The target is molybdopterin adenylyltransferase from Methanobrevibacter.

Target sequence: MKSKTTIEHQKMSSNDITCGVITLSDSRKSKKVDLSGQYMAEEIEARYTLKSRSLIPDEKEDLINTIETMIDDDIDVILTTGGTGLDSRDITVETVESLFEKKLDGFGEMFRAKSYDEIGAAALLSRATAGIYKKTVIFSMPGSPNAVKTAFNIIIDELPHFVHHVKK

Starting antibody Fv, with heavy (H:) and light (L:) chains each numbered sequentially: VH: EVQLVQSGAEVKKPGSSVKVSCKASGGTFSNLRISWVRQAPGQGLEWMGVINIKFGFMNYAQKFQGRVTITADESTSTAYMELSSLRSEDTAVYYCARLRRGPKYATLDYWGQGTLVTVSS VL: NFMLTQPHSVSESPGKTVTISCTRSSGSITDDAVQWYQQRPGSAPTTVIYENNKRPSGVPDRFSGSIDSSSNSASLTISGLKTEDEADYYCQSFDIDTFTVVFGGGTKLTVL

Folding the sequences together gives this model.
């Protein structure tokens, strides 16, 4: 049994954060075929609380509405996968960046650097971004399972640190 | 603490299917991950797949893709594994086990008693 | 995807120490933590080591686990061997990239 003081320190622990996951895909019809969303959910649940997981089409209005619903539900971190390419249907980066009050430029830079180690110059096409919106940290990354793994290797253990800086 | 109780032994003919049940008690069923593992006579442990009940994810070992279906029924707190197109080499003891995750590991910490499935003509 | 390789069998006398190896074929042994299971004849496996070197409640401290990055392997060490330790032992990792559990082939421990 842990002492009351130990329990109070753990309740004040940065690991008490809540997360939401958004998969953007026109082609994925259900969460059962959404391997990237499944990876995100499993890694979050191993460490933190996953409060909401959504699968939505590549539509700006759907993305904004889902983000706002998650913020209203007091989610600390929103992680999106998909919709970050260069096609006309790829609206994620432009949408979330239009919302950001402050951009975390370092995430995209580190993501592309790590991607370069894995796929070489093809990493130039990789778009990832992060920022702060209404005291919520938002990370957006490409839709492939490999891209999500790369992004999570950068950020997953640091999420409580980001939340504490934003919530002050 | 979780307990897992499996259905009884079965004898099946080649080409048929078997559906083994795994009833859970203790804990919250919807928060469980249930894995299925089999062991042929004199052989090692062979992982078949897992269901994450909370989110409805199933993942199967490549060897069993297309033949195995893992499901869960929250109203009865029971997980199921169905293996189709049975062959004699599917004769084994089939276990269900809870898969518990941490950041860099997953452990099978509570096991059912096992269900012997014999496939013979 | 990676494989875990164990010796087929090991034997040692009561009171002595035995070490069972588990070698990972690709990627680093440090990428995914190793679990160890004991299976007595006719019984379901039970966990004796998880997360490389941690013991579940009720597992005696004569069971220990370790990792060796240079040989890309994990080890289960059982000191003060007792006849009741005679069992099959399996190492296991979880490959999050494919959401799969990977077992070693198993090691039969005989206590002579």
């Amino acid at each position: 049994m842990k002492s009351k003081t130990t329990i109070e320190h753990q309740k004040m622990s940065s690991n008490d954060i809540t997360c939401g996951v958004i998969t953007l895909s026109d082609s994925r019809k259900s969460k059962k075929v959404d391997l990237s969303g499944q990876y995100m959910a499993e890694e979050i649940e191993a460490r933190y609380t996953l409060k909401s997981r959504s699968l939505i089409p590549d539509e700006k209005e759907d993305l904004i509405n889902t983000i706002e619903t998650m913020i209203d539900d007091d989610i600390d971190v929103i992680l999106t996968t998909g919709g970050t390419g260069l096609d006309s249907r790829d609206i994620t980066v432009e949408t979330v960046e239009s919302l950001f009050e402050k951009k975390l430029d370092g995430f995209g830079e580190m993501f592309r650097a790590k991607s370069y180690d894995e796929i070489g110059a093809a990493a130039l096409l990789s778009r990832a971004t992060a920022g702060i919106y209404k005291k919520t940290v938002i990370f957006s990354m490409p839709g492939s399972p490999n891209a999500v793994k790369t992004a999570f290797n950068i950020i997953i253990d640091e999420l409580p640190h980001f939340v504490h800086h934003v919530k002050k | 603490e979780v307990q897992l109780v499996q259905s009884g032994a079965e004898v099946k003919k080649p080409g048929s299917s078997v559906k083994v049940s795994c009833k859970a008690s203790g804990g919250t069923f919807s928060n469980l991950r249930i894995s299925w593992v089999r062991q042929a006579p004199g052989q090692g442990l062979e992982w078949m797949g897992v269901i994450n009940i909370k989110f409805g994810f199933m993942n199967y070992a490549q060897k069993f893709q297309g033949r195995v279906t893992i499901t869960a029924d929250e109203s009865t707190s029971t997980a199921y594994m169905e293996l189709s197109s049975l062959r004699s080499e599917d004769t084994a003891v089939y276990y269900c086990a809870r898969l518990r995750r941490g950041p860099k590991y997953a452990t099978l910490d509570y096991w059912g008693q096992g269900t012997l499935v014999t496939v013979s003509s | 995807n990676f494989m875990l390789t164990q010796p087929h069998s090991v034997s040692e006398s009561p009171g002595k120490t035995v070490t069972i190896s588990c070698t990972r074929s690709s990627g680093s042994i440090t990428d995914d933590a190793v679990q160890w299971y004991q299976q007595r004849p006719g019984s379901a496996p039970t966990t004796v080591i998880y997360e490389n070197n941690k013991r579940p409640s009720g597992v005696p401290d004569r069971f220990s686990g370790s990792i060796d990055s240079s040989s890309n392997s994990a080890s289960l060490t059982i000191s003060g061997l007792k006849t009741e330790d005679e069992a099959d032992y399996y190492c296991q990792s979880f490959d999050i990239d494919t959401f799969t559990v990977v077992f070693g082939g198993g090691t039969k421990l005989t206590v002579l």

All structures and outcomes below are computational predictions of the binding interface, not measurements.

## Round 1: H:F55Y and H:P103Y

H:F55Y adds a hydroxyl to a CDR-H2 ring that rests on target Glu45 and Leu50, and H:P103Y replaces a CDR-H3 proline lying against target Arg47. Computed binding goes down, and the starting design remains the incumbent. The variant cannot be placed reliably on the target. Either tyrosine may fit poorly, but their effects cannot be separated.

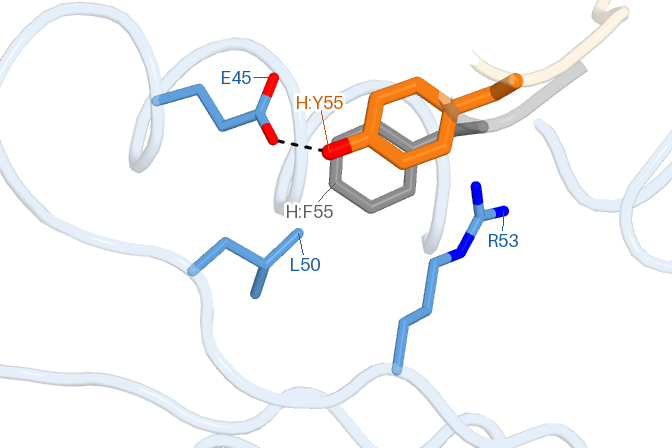
H:F55Y, with the old side chain in gray, the new one in orange, and target Glu45, Leu50 and Arg53 in blue. Throughout, dashed lines are the polar contacts of just the one model drawn; the text counts only contacts that most of the models share.

## Round 2: H:N59Q and L:I96V

H:N59Q lengthens a CDR-H2 residue with no stable target contact, while L:I96V shortens a CDR-L3 residue that leans on target Glu43. The pair is predicted to be harmless but brings no gain, so it is not kept. H:Gln59 finds no partner, L:Val96 only grazes target Glu43, and L:Phe99 loses its contact with target Tyr39. This small loss of packing appears tolerable.

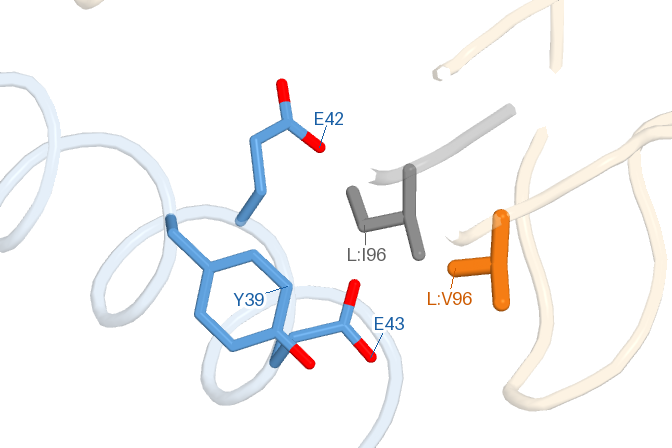
L:I96V beside target Tyr39, Glu42 and Glu43.

## Round 3: H:P103S

H:P103S puts a small polar residue in place of the proline contacting target Arg47. Predicted affinity decreases, and the incumbent stands. No dependable binding mode emerges. Serine lacks both the nonpolar ring and the backbone restraint of proline, either of which may help seat CDR-H3.

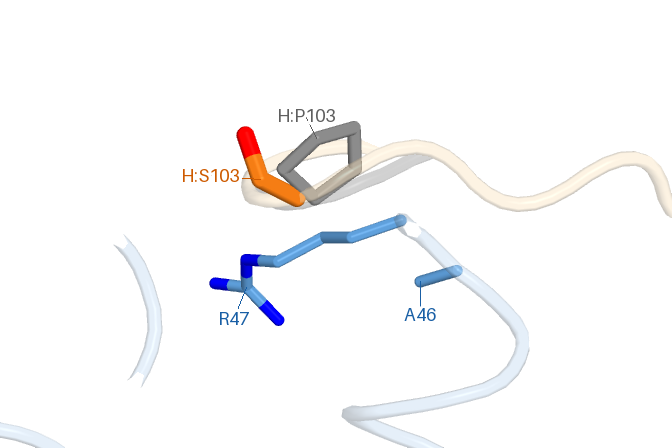
H:P103S with target Ala46 and Arg47.

## Round 4: H:F57L

In CDR-H2, H:F57L replaces a ring that lies across target Gln38, Ala41 and Arg53. The variant is expected to be a weaker binder and is dropped. Its position on the target is uncertain. Since leucine is also hydrophobic, the site probably needs the size or flat face of phenylalanine.

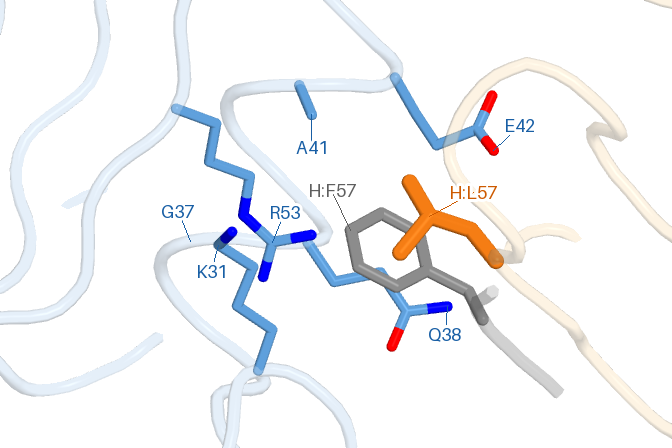
H:F57L among target residues including Gln38, Ala41 and Arg53.

## Round 5: H:R33I and H:N52D

H:R33I and H:N52D both alter partners of target Glu42, which forms a salt bridge with H:Arg33 in CDR-H1 and a hydrogen bond with H:Asn52 in CDR-H2. Together the edits are predicted to be harmful, and neither is retained. The complex is poorly defined. Removing a positive charge while adding a negative one beside a glutamate plausibly turns attraction into repulsion.

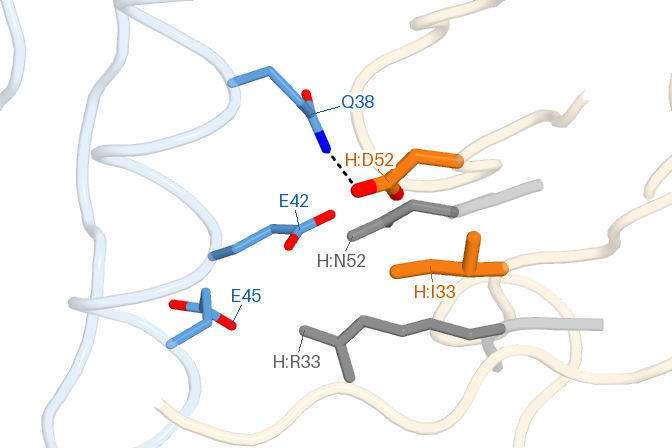
H:R33I and H:N52D near target Gln38, Glu42 and Glu45.

## Round 6: H:G102R and H:P103S

H:G102R and H:P103S change adjacent CDR-H3 residues: a glycine that brushes target Ala46 and the proline against target Arg47. Computed binding goes down, leaving the incumbent in place. New contacts cannot be assigned with confidence. The serine is already unfavorable alone, so the result shows only that arginine does not rescue it.

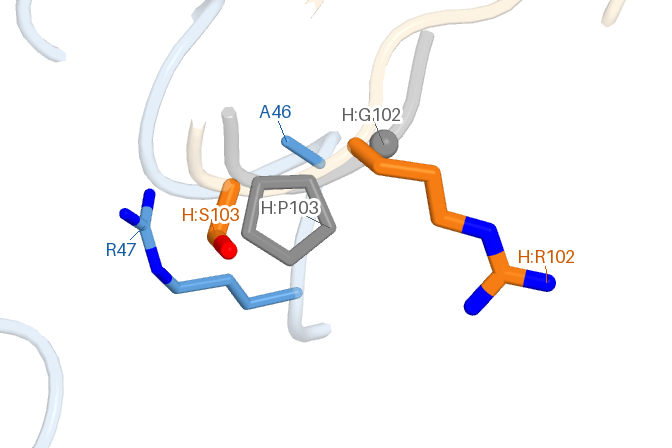
H:G102R and H:P103S next to target Ala46 and Arg47.

## Round 7: H:K54I

H:K54I replaces the CDR-H2 lysine that forms a salt bridge with target Glu45. Predicted affinity decreases, and the lysine stays. The variant has no well-defined placement. Isoleucine cannot pair with a carboxylate, so the missing salt bridge is the likely cost.

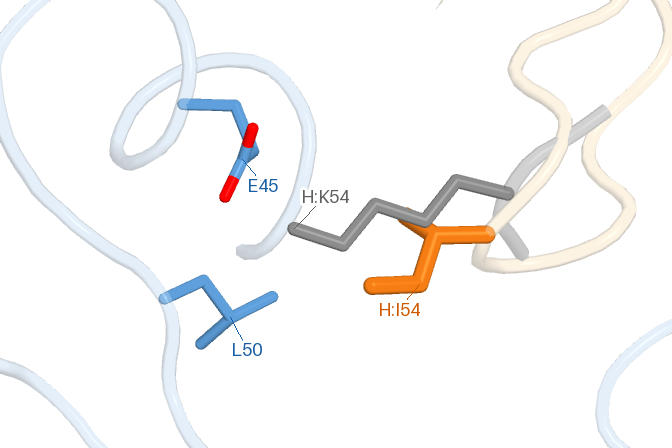
H:K54I with target Glu45 and Leu50.

## Round 8: H:G56D, H:F57Q and L:F99D

H:G56D changes a CDR-H2 glycine that skims target Lys32, and H:F57Q removes the ring on target Gln38, Ala41 and Arg53. In CDR-L3, L:F99D removes the ring on target Tyr39 and Glu42. The combination is expected to be a weaker binder and is discarded. No reliable complex is obtained. Lost aromatic packing and an acid near target Glu42 are both plausible causes.

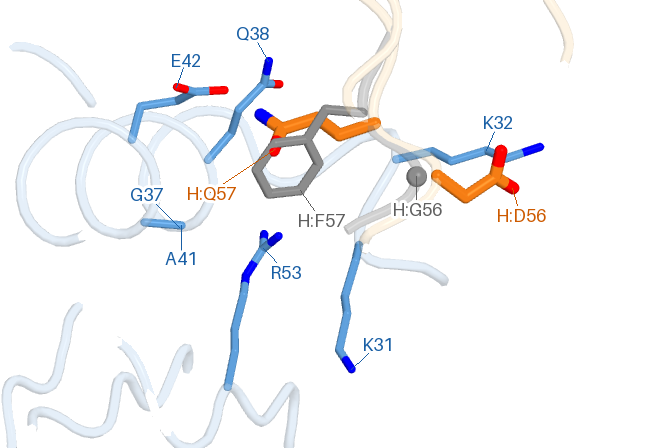
H:G56D and H:F57Q laid onto the incumbent's pose, near target Lys32, Gln38, Ala41 and Arg53.

## Round 9: H:M58E and H:K104G

H:M58E places an acid where a CDR-H2 methionine lightly touches target Lys32, and H:K104G removes a CDR-H3 lysine with no lasting contact. Computed binding goes up, and this variant becomes the incumbent.

H:Glu58 forms a salt bridge with target Lys32, and H:Gly104 just reaches target Arg47, whose positive charge is no longer close to H:Arg101. H:Asn59 gains a hydrogen bond to target Gln38, while those from H:Asn52 to target Glu42 and from the L:Asp97 backbone to target Lys149 disappear. Better charge matching probably underlies the gain, though neither edit can be credited alone.

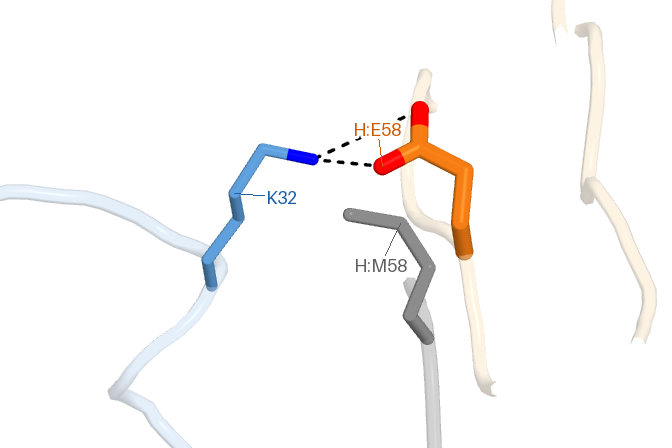
H:M58E with target Lys32.

## Round 10: H:P103A

H:P103A substitutes alanine for the proline resting on target Arg47. The edit is predicted to be harmful and is not adopted. The binding mode is again uncertain. With alanine and serine each unfavorable alone, the proline's shape or rigidity seems to matter more than polarity.

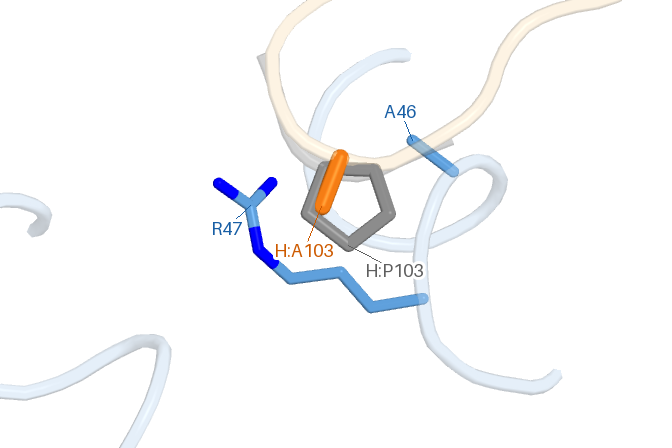
H:P103A beside target Ala46 and Arg47.

## Round 11: L:D31S

L:D31S removes the charge from a CDR-L1 residue that has no consistent target contact. Predicted affinity increases sharply, giving a new incumbent.

The binder shifts, and the L:Ser31 backbone hydrogen-bonds to target Lys149. H:Asn52 regains its bond to target Glu42, and H:Phe55 leaves target Leu50 to pack against Gln38 and Ala41. The links from H:Glu58 to target Lys32 and H:Asn59 to target Gln38 are lost. Because serine bonds through its backbone, the benefit may lie in a small neutral side chain letting the whole interface settle differently.

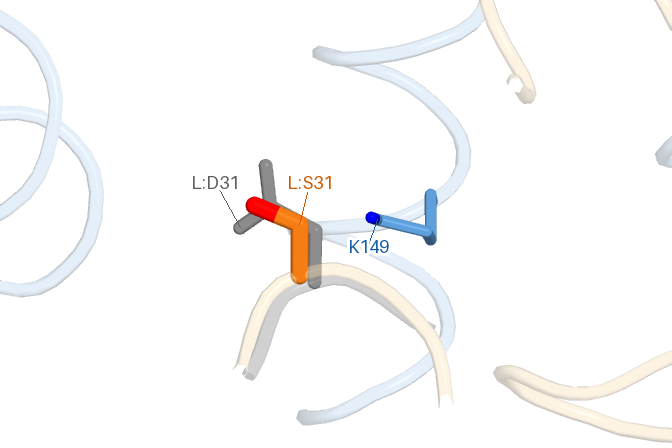
L:D31S with target Lys149, the previous binder laid onto the new pose.

## Round 12: H:R100L

H:R100L exchanges a CDR-H3 arginine, which has no steady partner on the target, for leucine. The edit is predicted to be helpful and is carried forward. Leucine has no steady partner either, so the contacts do not explain the gain. An indirect effect on loop shape or charge is possible.

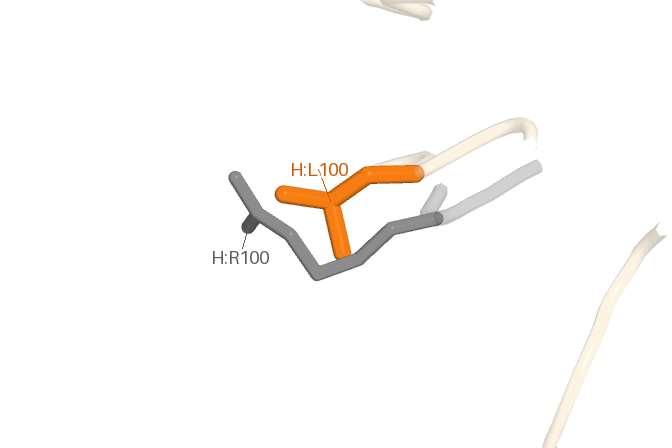
H:R100L, with no target residue near enough to draw.

## Round 13: H:G102L

H:G102L adds a branched side chain at a CDR-H3 glycine that now makes no stable target contact. Computed binding goes down steeply, and the glycine is retained. The variant cannot be positioned with confidence. The loop may need a backbone geometry that glycine allows, or may have no room for leucine.

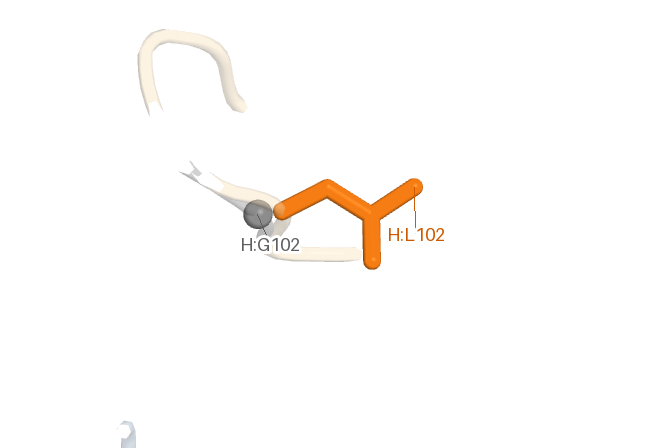
H:G102L laid onto the incumbent's pose, with no target residue close enough to show.

## Round 14: H:S30R, H:G56E and H:T107V

H:S30R in CDR-H1, H:G56E in CDR-H2 and H:T107V in CDR-H3 all change residues without persistent target contacts. The result is expected to be a stronger binder, and all three edits enter the incumbent. The H:Glu56 backbone hydrogen-bonds to target Lys32, while H:Arg30 and H:Val107 remain unengaged. That bond and the added negative charge near the lysine may help, but the contribution of each edit is unresolved.

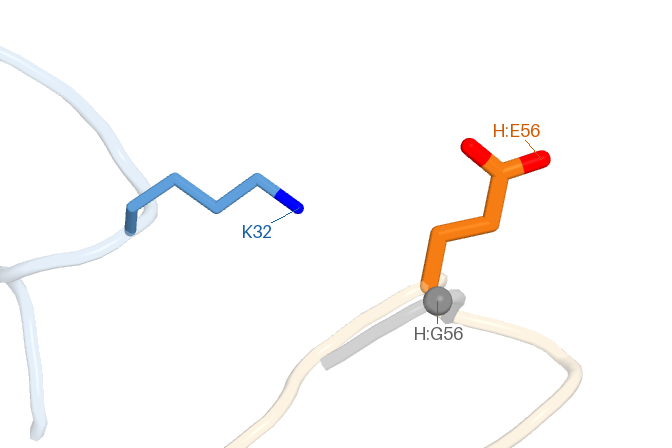
H:G56E beside target Lys32.

## Round 15: L:S31D and L:N52D

L:S31D restores aspartate where the serine backbone bonds to target Lys149, and L:N52D adds an acid at a CDR-L2 position with no regular contact. Predicted affinity decreases, and the incumbent holds. The binder shifts, yet L:Asp31 keeps the backbone bond, and L:Asp52 gains no partner. That bond alone therefore seems insufficient to explain serine's advantage in round 11, although the second edit clouds the comparison.

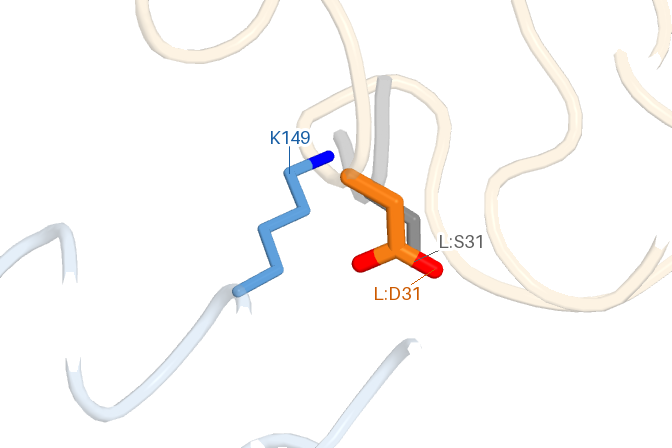
L:S31D with target Lys149.

## Best design and what the predictions favor

The best design is the incumbent from round 14, which is expected to be a much stronger binder than the start. It carries H:S30R, H:G56E, H:M58E, H:R100L, H:K104G, H:T107V and L:D31S.

Final sequence: VH: EVQLVQSGAEVKKPGSSVKVSCKASGGTFRNLRISWVRQAPGQGLEWMGVINIKFEFENYAQKFQGRVTITADESTSTAYMELSSLRSEDTAVYYCARLLRGPGYAVLDYWGQGTLVTVSS VL: NFMLTQPHSVSESPGKTVTISCTRSSGSITSDAVQWYQQRPGSAPTTVIYENNKRPSGVPDRFSGSIDSSSNSASLTISGLKTEDEADYYCQSFDIDTFTVVFGGGTKLTVL

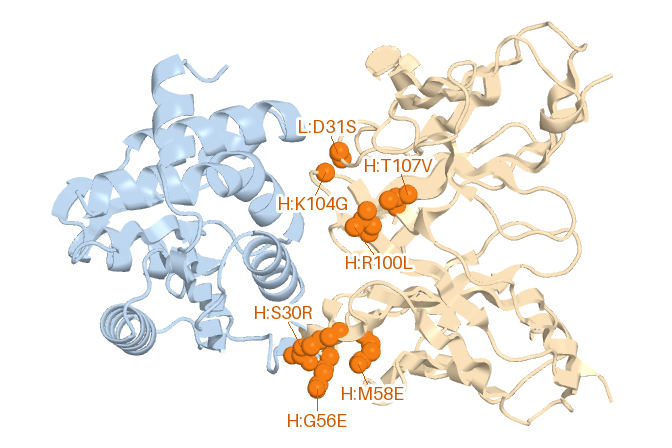
The final complex, with the target in pale blue, the binder in pale orange, and side chains that differ from the start as orange spheres.

The predictions favor positive charges and hydrogen-bond donors facing the target's helical glutamates. In the confidently modelled final interface, H:Arg33 and H:Asn52 engage target Glu42, H:Arg101 bridges target Glu42 and Glu43, and H:Lys54 pairs with target Glu45.

The target's lysines suit acids and backbone hydrogen bonds. Target Lys32 meets the H:Glu56 backbone and once more forms a salt bridge with H:Glu58. Target Lys149 pairs with L:Asp32 and bonds to the backbone of L:Ser31, where neutral serine is preferred to aspartate. Nearby, L:Asp97 bonds to the backbone of target Asn146.

Large nonpolar side chains supply the packing. H:Phe55 covers target Gln38, Ala41, Glu42 and Glu45, while H:Phe57 and L:Phe99 share target Leu35 and Gln38. L:Phe99 also meets target Tyr39, and L:Ile96 lies against target Tyr39, Pro145, Asn146 and Lys149.

In CDR-H3, the predictions favor keeping H:Gly102 and H:Pro103, with H:Leu100 in place of arginine despite its lack of direct contact. They argue against trading the H:Phe57 ring for a smaller side chain, adding bulk at H:Gly102, or removing the basic partners of the target's glutamates.